# Mutating a Minibinder Against an Arm DNA-Binding Domain Protein

Target, an Arm DNA-binding domain-containing protein from Pseudomonadota: MLTNLALKALKPEPKPYKKSDGGGLFILVEANGSKLWRFTYRHKGKQKLLSGGRFPQVSLVEARAWREMMKHQLALGLDPSEERRKEAEATSVGEGSSFEDVAREWLEARMLS

Starting binder, a minibinder of three helices: SEEAEEQRQMIAAFFPQGRSYLRLARRHPDKAGDIAAFLREQHEELRRVVRDPRADEFYERVMRLLAAQ

## The site

The binder lies against target helices that offer two kinds of surface. One is largely nonpolar, with Val61, Ala65, Met69, Leu76 and Trp106, and Leu78 in a nearby loop. The other is acidic, with Glu62, Glu83 and Glu87. His72 and Gln73 add polar groups between them.

In the starting design, helix 1 of the binder makes most of the contacts. Its Tyr21 and Leu24 sit near the middle, while Arg23 and Arg27 pair with target glutamates. Helix 2 adds Lys31, Asp34 and Phe38, and helix 3 reaches Trp106 through Phe58.

All the structures here are predicted, and the changes in binding come from a computational model that scores those predicted interfaces; nothing is measured. Whether any of these designs really binds is unknown. Each trial is compared with the working design, the best one so far.

## Trial 1: R8Y

Q: The binder's Arg8, near the start of helix 1, has no steady contact with the target. What happens when it becomes tyrosine?

A: Predicted binding is essentially unchanged, and the working design stays as it is. Tyr8 now rests on the target's Leu107, but Gln9 loses Ser59 and Met10 loses Val61. The new aromatic contact probably just offsets those losses.

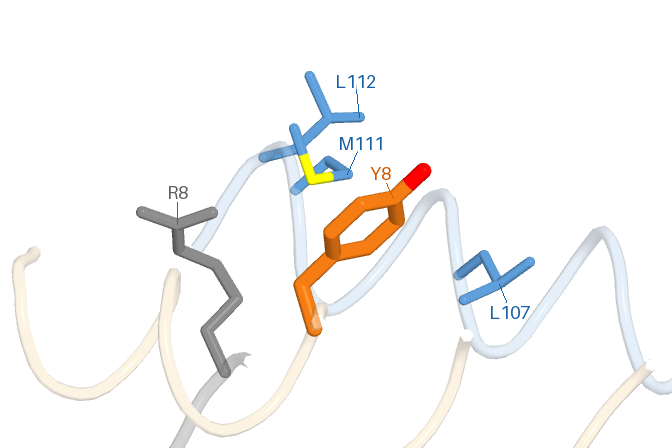
Close-up of R8Y, with the old side chain gray, the new one orange, and the target's Leu107, Met111 and Leu112 blue. Here and below, any dashes link polar atoms that lie close in one sampled model; the discussion ignores those that don't recur across predictions.

## Trial 2: A13N + Y21W + R23Y

Q: Three helix 1 residues change together. Ala13 touches Val61 and Glu62. Tyr21 contacts Met69, His72 and Gln73, with hydrogen bonds to His72 and to the backbone of Met69. Arg23 forms a salt bridge with Glu87. Can the new side chains do as well?

A: The trio ranks worse in the prediction and is set aside. Asn13 keeps its neighbors, but Trp21 loses Gln73 and both hydrogen bonds. Tyr23 gains a hydrogen bond to Glu100 yet, being uncharged, gives up the salt bridge. Those polar losses may explain the drop, though the trial cannot say which mutation matters most.

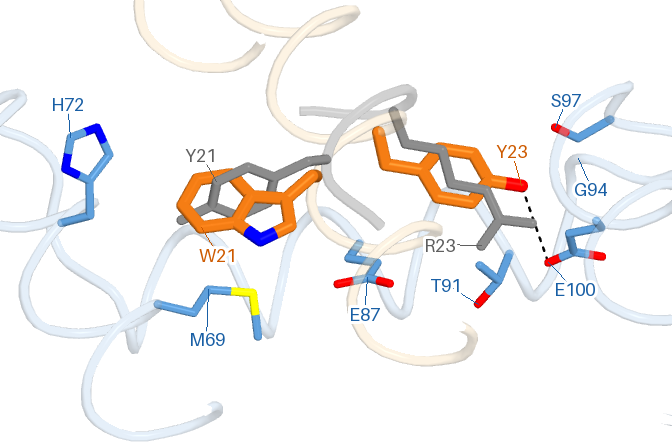
Close-up of R23Y and Y21W, with the target's Met69, His72, Glu87, Thr91, Gly94, Ser97 and Glu100.

## Trial 3: A13Q

Q: Here Ala13 changes alone. It is a small side chain against Val61 and Glu62. How does a longer, polar glutamine fare?

A: It comes out behind in the prediction, so alanine stays. Gln13 keeps Glu62 but loses Val61, and the binder shifts on the target. Met10 also leaves Val61, and Tyr21 leaves Gln73. A likely reason is that a longer polar chain fits less well beside nonpolar Val61 than a small nonpolar one.

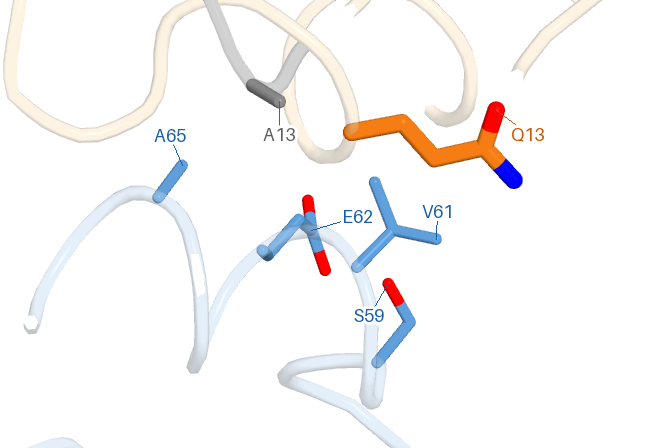
Close-up of A13Q, with the target's Ser59, Val61, Glu62 and Ala65.

## Trial 4: L24K

Q: Leu24, on helix 1, lies against Gln73, Leu78 and Glu83. Does a lysine, which could be drawn to that glutamate, work in its place?

A: Predicted binding is greatly reduced, and leucine is kept. The model no longer places the binder with any confidence, so there are no new contacts to read. Lysine's charge probably sits poorly near Leu78, and any attraction to Glu83 does not make up for it.

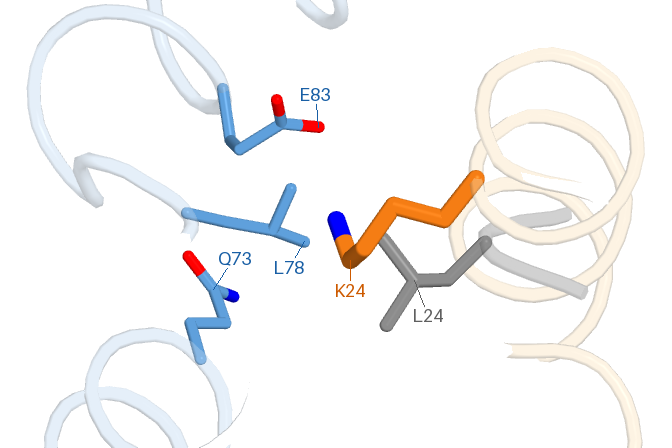
Close-up of L24K, with the target's Gln73, Leu78 and Glu83.

## Trial 5: Y21H + H28R + R61Y

Q: Tyr21 has the contacts described in trial 2. His28, in the loop after helix 1, touches Leu78 and Glu83 and hydrogen-bonds to Glu83. Arg61, on helix 3, has no steady contact. What if all three change?

A: This set ranks far lower, and none of it is carried forward. Again the model finds no placement it trusts. Histidine is smaller than tyrosine and lacks its hydroxyl, which may weaken the center of the interface, but the three effects cannot be separated.

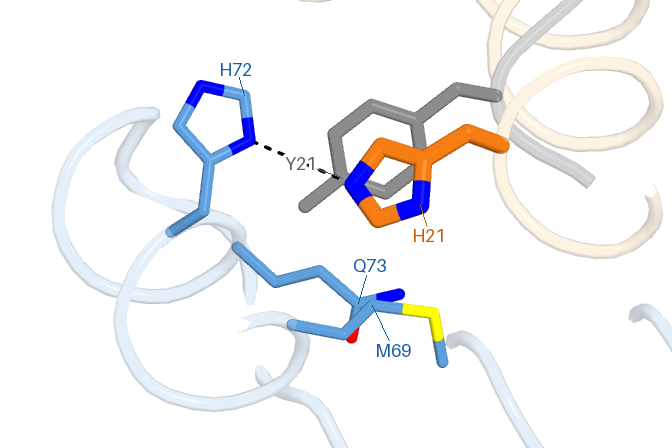
Close-up of Y21H, with the target's Met69, His72 and Gln73.

## Trial 6: Q9L + R27H + A55L

Q: Gln9 touches Ser59. Arg27, near the end of helix 1, forms a salt bridge with Glu83, hydrogen-bonds to its backbone, and also lies along Lys86 and Glu87. Ala55, on helix 3, has no steady contact. How does the set rank?

A: Far worse in the prediction, so the working design holds. Leu9 finds no steady partner, His27 has only a slight contact with Lys86, and Leu55 just grazes Trp106. The binder also shifts, and Met10 moves from Val61 to Trp106. Losing the charge pairing between Arg27 and Glu83 is a plausible cause, but not an isolated one.

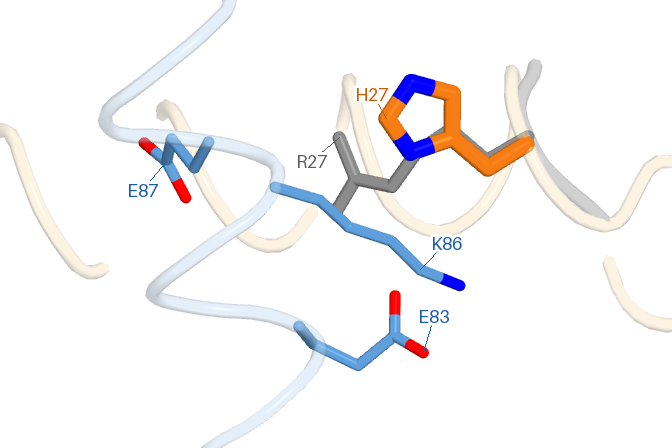
Close-up of R27H, with the target's Glu83, Lys86 and Glu87.

## Trial 7: A13F + H28Y + K31M

Q: Ala13 and His28 have the contacts already described, and Lys31, at the start of helix 2, lies along Leu76 and Leu78. Do larger or more nonpolar side chains help?

A: Together they rank lower, and the working design is retained. The replacements hold the old contacts, and Tyr28 even adds a hydrogen bond to Lys86. Elsewhere, though, the binder shifts: Gln9 loses Ser59, Met10 loses Val61 and Leu24 loses Gln73. Bulky Phe13 may force that shift, but this trial cannot confirm it.

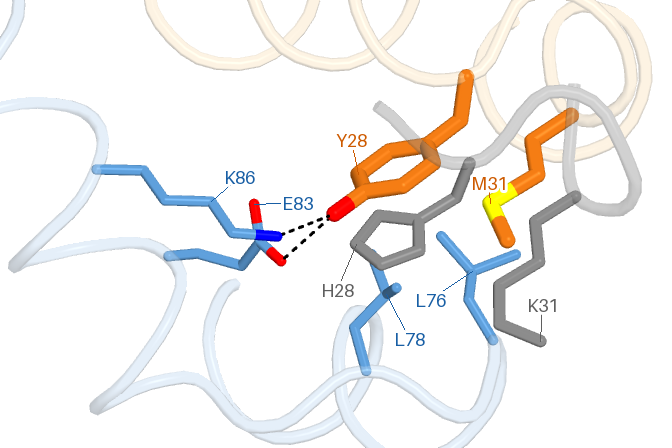
Close-up of H28Y and K31M, with the target's Leu76, Leu78, Glu83 and Lys86.

## Trial 8: A13V + R23S + F38Y

Q: Ala13 and Arg23 are familiar by now. Phe38, on helix 2, covers Glu68, Met69 and His72. What do valine, serine and tyrosine do in these places?

A: Predicted binding is reduced, and all three are dropped. Val13 trades Val61 for Ala65, Ser23 hardly reaches Glu87, and Tyr38 keeps only His72. Tyr21 loses Gln73 and its hydrogen bond to the backbone of Met69. Short, uncharged serine cannot replace arginine's salt bridge, which is probably part of the cost.

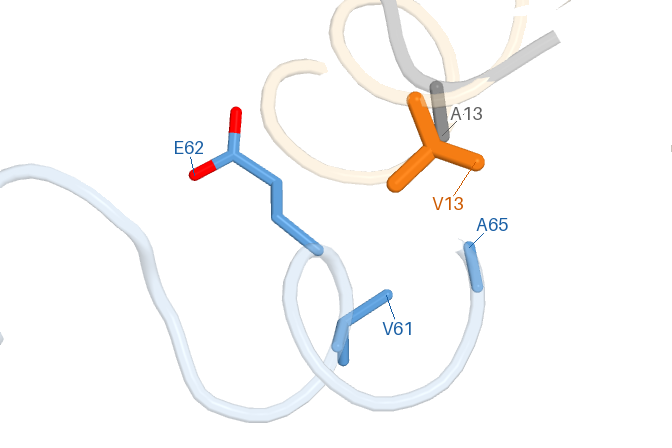
Close-up of A13V, with the target's Val61, Glu62 and Ala65.

## Trial 9: L24Y

Q: Leu24 changes alone again, this time to tyrosine. The leucine touches Gln73, Leu78 and Glu83. Is there room for a ring?

A: The mutation ranks far worse, and leucine remains. As with lysine, the model gives no placement it trusts. Tyrosine is bulkier than leucine and carries a polar hydroxyl, so the position seems to call for a mid-sized, fully nonpolar side chain.

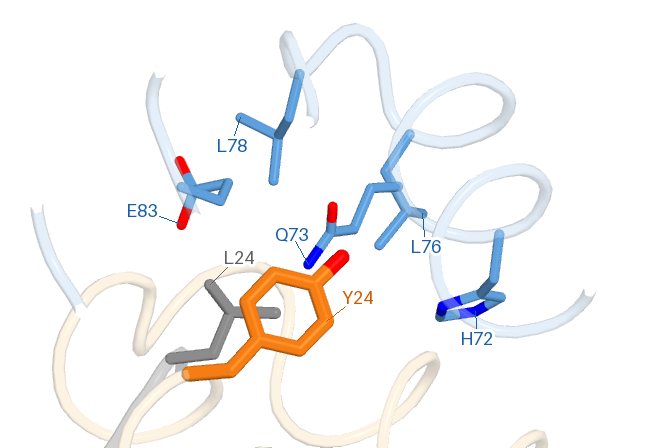
Close-up of L24Y, with the target's His72, Gln73, Leu76, Leu78 and Glu83.

## Trial 10: A13G + D52P + F58Y

Q: Ala13 now shrinks to glycine. Asp52, in the loop before helix 3, has no steady contact, and Phe58, on helix 3, rests on Trp106. Where does this combination land?

A: Behind the working design, which is unchanged. Gly13 only brushes Glu62 and Ala65, Pro52 touches nothing steadily, and Tyr58 loses Trp106. The binder shifts, and Gln17 picks up Ala65. Fewer nonpolar contacts at positions 13 and 58 may account for the result, with the share of each unknown.

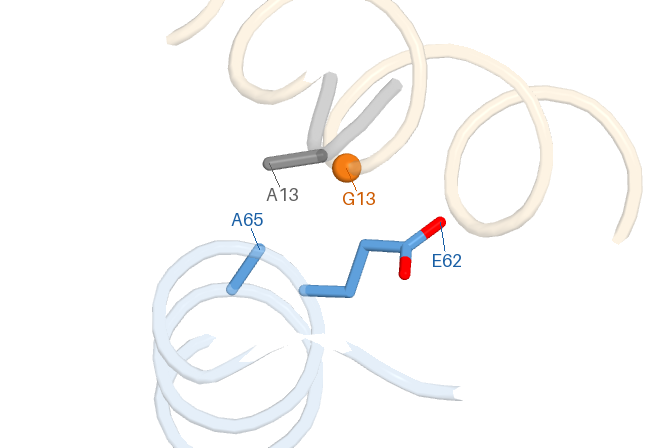
Close-up of A13G, with the old binder laid onto the new pose and the target's Glu62 and Ala65.

## Trial 11: M10G + S20D + D34S

Q: Met10 covers Val61, Ser20 lightly touches Met69, and Asp34, on helix 2, rests on Leu76. What follows when they become glycine, aspartate and serine?

A: The prediction ranks the set lower, and it is not adopted. Gly10 and Ser34 keep only faint contacts. Asp20 meets Met69 but also lies close to the target's Glu87, and Tyr21 loses both hydrogen bonds and Gln73. Repulsion between the two negative charges may contribute, as may the loss of methionine's bulk.

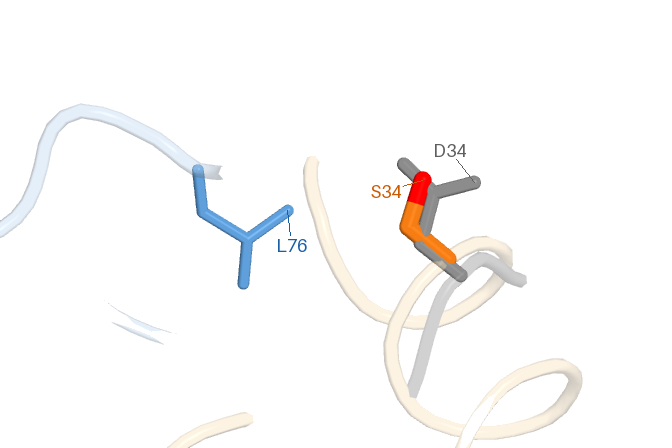
Close-up of D34S, with the target's Leu76.

## Trial 12: Q17S + Y21P + R54H

Q: Gln17 touches Met69, Tyr21 has its usual contacts, and Arg54, on helix 3, has no steady contact. Can the binder tolerate a proline at position 21 alongside the other changes?

A: Predicted binding is reduced, so the working design carries on. Pro21 keeps Met69 alone. Ser17 turns to Trp66 and His54 finds Arg110, but the binder shifts, and both Met10 and Ala13 leave Val61. Proline has neither tyrosine's ring nor its hydroxyl, a likely handicap within this mixed result.

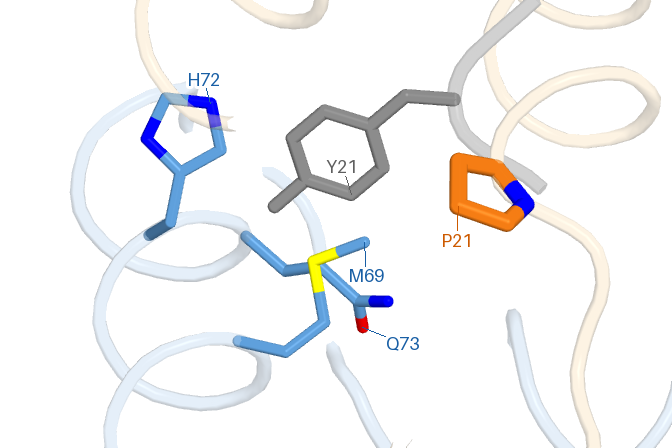
Close-up of Y21P, with the target's Met69, His72 and Gln73.

## Trial 13: A12R + I35M + A55W

Q: Ala12, on helix 1, only grazes Glu62. Ile35, on helix 2, lightly touches His72 and Leu76. Ala55, on helix 3, has no steady contact. What do arginine, methionine and tryptophan bring?

A: The set comes out ahead in the prediction, and all three mutations join the working design. Arg12 reaches Glu62 and Met111, Met35 settles on Leu76, and Trp55 lies against Trp106. Gln17 also gains a hydrogen bond to the backbone of Ala65, and Arg19 meets Glu100. Opposite charges at Glu62 and aromatic contact at Trp106 plausibly help, though the credit is shared.

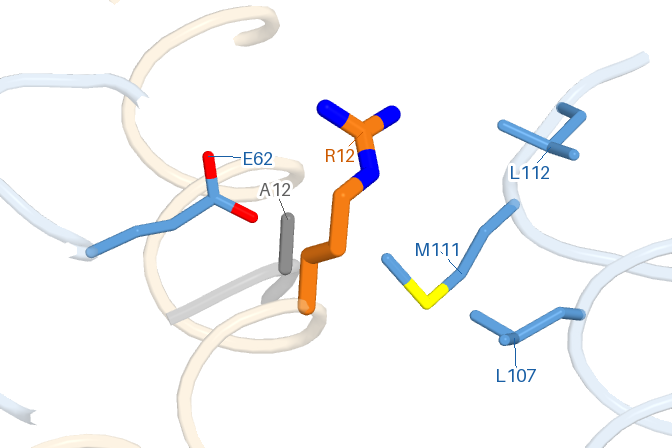
Close-up of A12R, with the target's Glu62, Leu107, Met111 and Leu112.

## Trial 14: Y21L

Q: In the updated working design, Tyr21 still contacts Met69, His72 and Gln73 and keeps both hydrogen bonds. Is a nonpolar leucine enough on its own?

A: No; it ranks worse, and tyrosine stays. Leu21 holds Met69 only, while Gln17 and Ser20 lose their contacts with that residue. Since nothing else is mutated, the drop belongs to this change. Leucine has no hydroxyl for hydrogen bonding and no aromatic ring, which probably explains it.

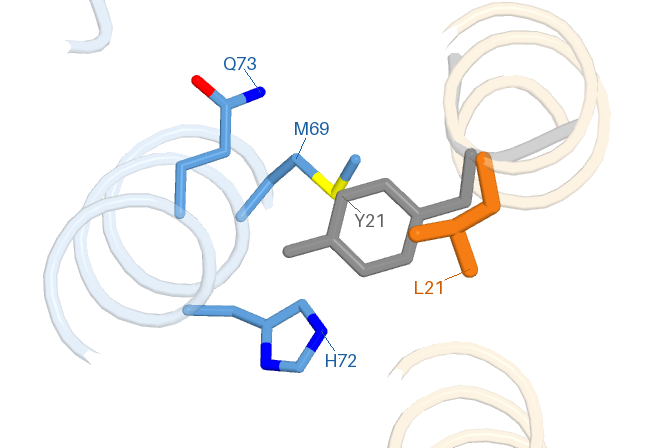
Close-up of Y21L, with the target's Met69, His72 and Gln73.

## Trial 15: R47Q

Q: Arg47, on helix 2, has no steady contact with the target. Does removing its charge matter?

A: Predicted binding stays about level, and arginine is kept. Gln47 touches nothing steadily either, although Phe58 now meets Trp106. A side chain this far from the target probably has little direct influence.

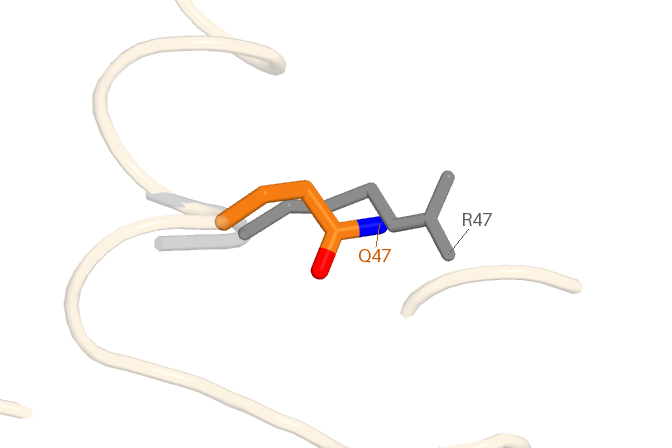
Close-up of R47Q, where no target residue is close enough to be drawn.

## Trial 16: P16G

Q: Pro16, within helix 1, makes only a faint contact with Met69. What happens when glycine replaces it?

A: Predicted binding is improved, and P16G joins the working design. Gly16 itself touches nothing steadily, while nearby Gln17 gains contact with Ala65. That small gain hardly explains the result. Proline limits how a helix backbone can bend and bond, so relief from that limit is one possibility.

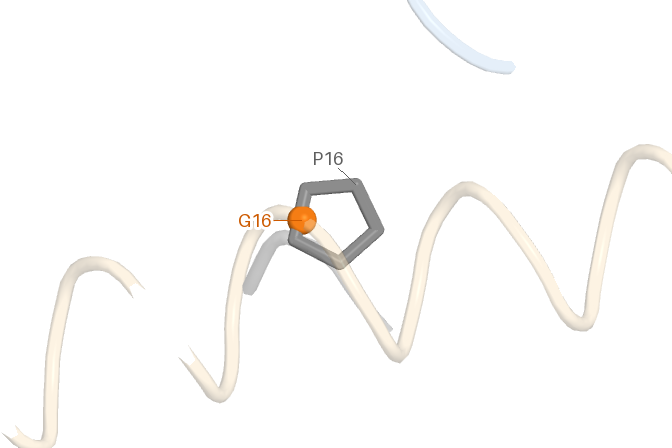
Close-up of P16G, where no target residue is close enough to be drawn.

## Trial 17: R47Q

Q: The mutation from trial 15 returns, now with Gly16 in place. Arg47 still has no steady contact. Does the new background alter the answer?

A: The ranking barely moves, and arginine is kept once more. Gln47 remains clear of the target, which fits the idea that this position has little direct say in binding.

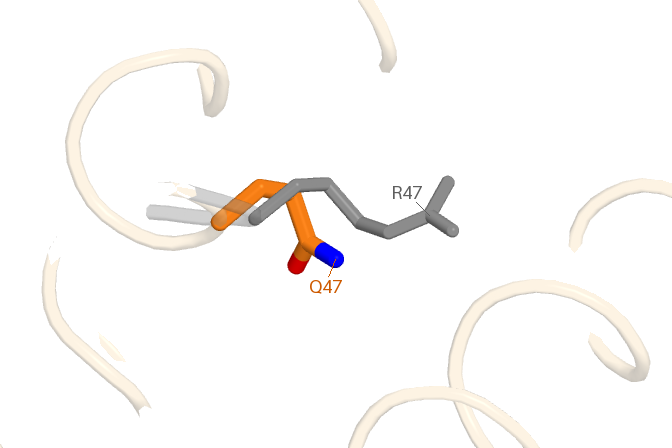
Close-up of R47Q in the Gly16 background, where no target residue is close enough to be drawn.

## Trial 18: K31L

Q: Lys31, on helix 2, lies along Leu76 and Leu78. Does a fully nonpolar leucine do better there?

A: The two come out about even in the prediction, so lysine stays. Leu31 touches the same leucines, while Phe58 loses Val102. Lysine's long carbon chain probably already serves these nonpolar neighbors, leaving leucine little to add.

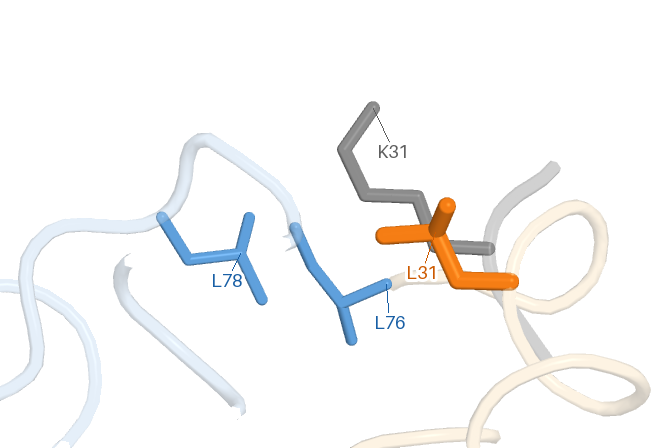
Close-up of K31L, with the target's Leu76 and Leu78.

## The best design

The best design overall is the working design as it stands after P16G, carrying A12R, P16G, I35M and A55W. It ranks far higher than the starting design in the prediction, and its modelled interface is confident.

Best design: SEEAEEQRQMIRAFFGQGRSYLRLARRHPDKAGDMAAFLREQHEELRRVVRDPRWDEFYERVMRLLAAQ

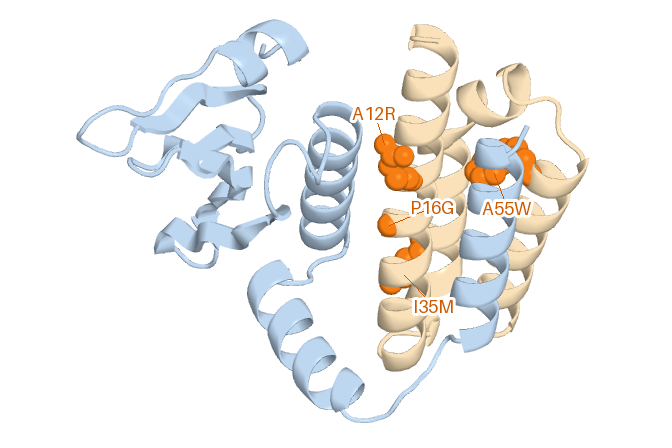
The whole final complex, with the target pale blue, the binder pale orange, and the side chains that differ from the start shown as orange spheres.

## What this target wants from a binder

The predictions favor a helix 1 that carries most of the interface. At position 24 they favor leucine against Gln73, Leu78 and Glu83; lysine and tyrosine, each tried alone, both rank far lower. At position 21 they favor tyrosine, which combines a ring with hydrogen bonds near Met69 and His72. Leucine alone ranks lower there, and tryptophan, histidine and proline do so in mixed sets.

Position 13 appears to suit small, nonpolar alanine. Glutamine alone comes out behind, as do sets containing asparagine, phenylalanine, valine or glycine.

The target's glutamates call for positive charge. In the final model, Arg12 pairs with Glu62, Arg19 with Glu100, Arg23 with Glu87, Arg26 with Glu95, and Arg27 with Glu83 and Glu87. Sets that remove Arg23 or Arg27 rank lower, and so does one that puts aspartate near Glu87, although none of these tests isolates the charge.

On helix 2, the predictions are consistent with Phe38 over Met69 and His72, and with Met35 on Leu76. Position 31 accepts lysine or leucine about equally. On helix 3, they favor aromatic side chains: Trp55 against Trp106, and Phe58 near Phe99, Val102 and Ala103. Trp55's benefit is known only alongside A12R and I35M.

What to avoid, then, is charge or extra bulk at position 24, loss of the tyrosine at 21, and proline at 16, where glycine alone ranks better. Position 47, far from the target, offers little to gain from the one change tried.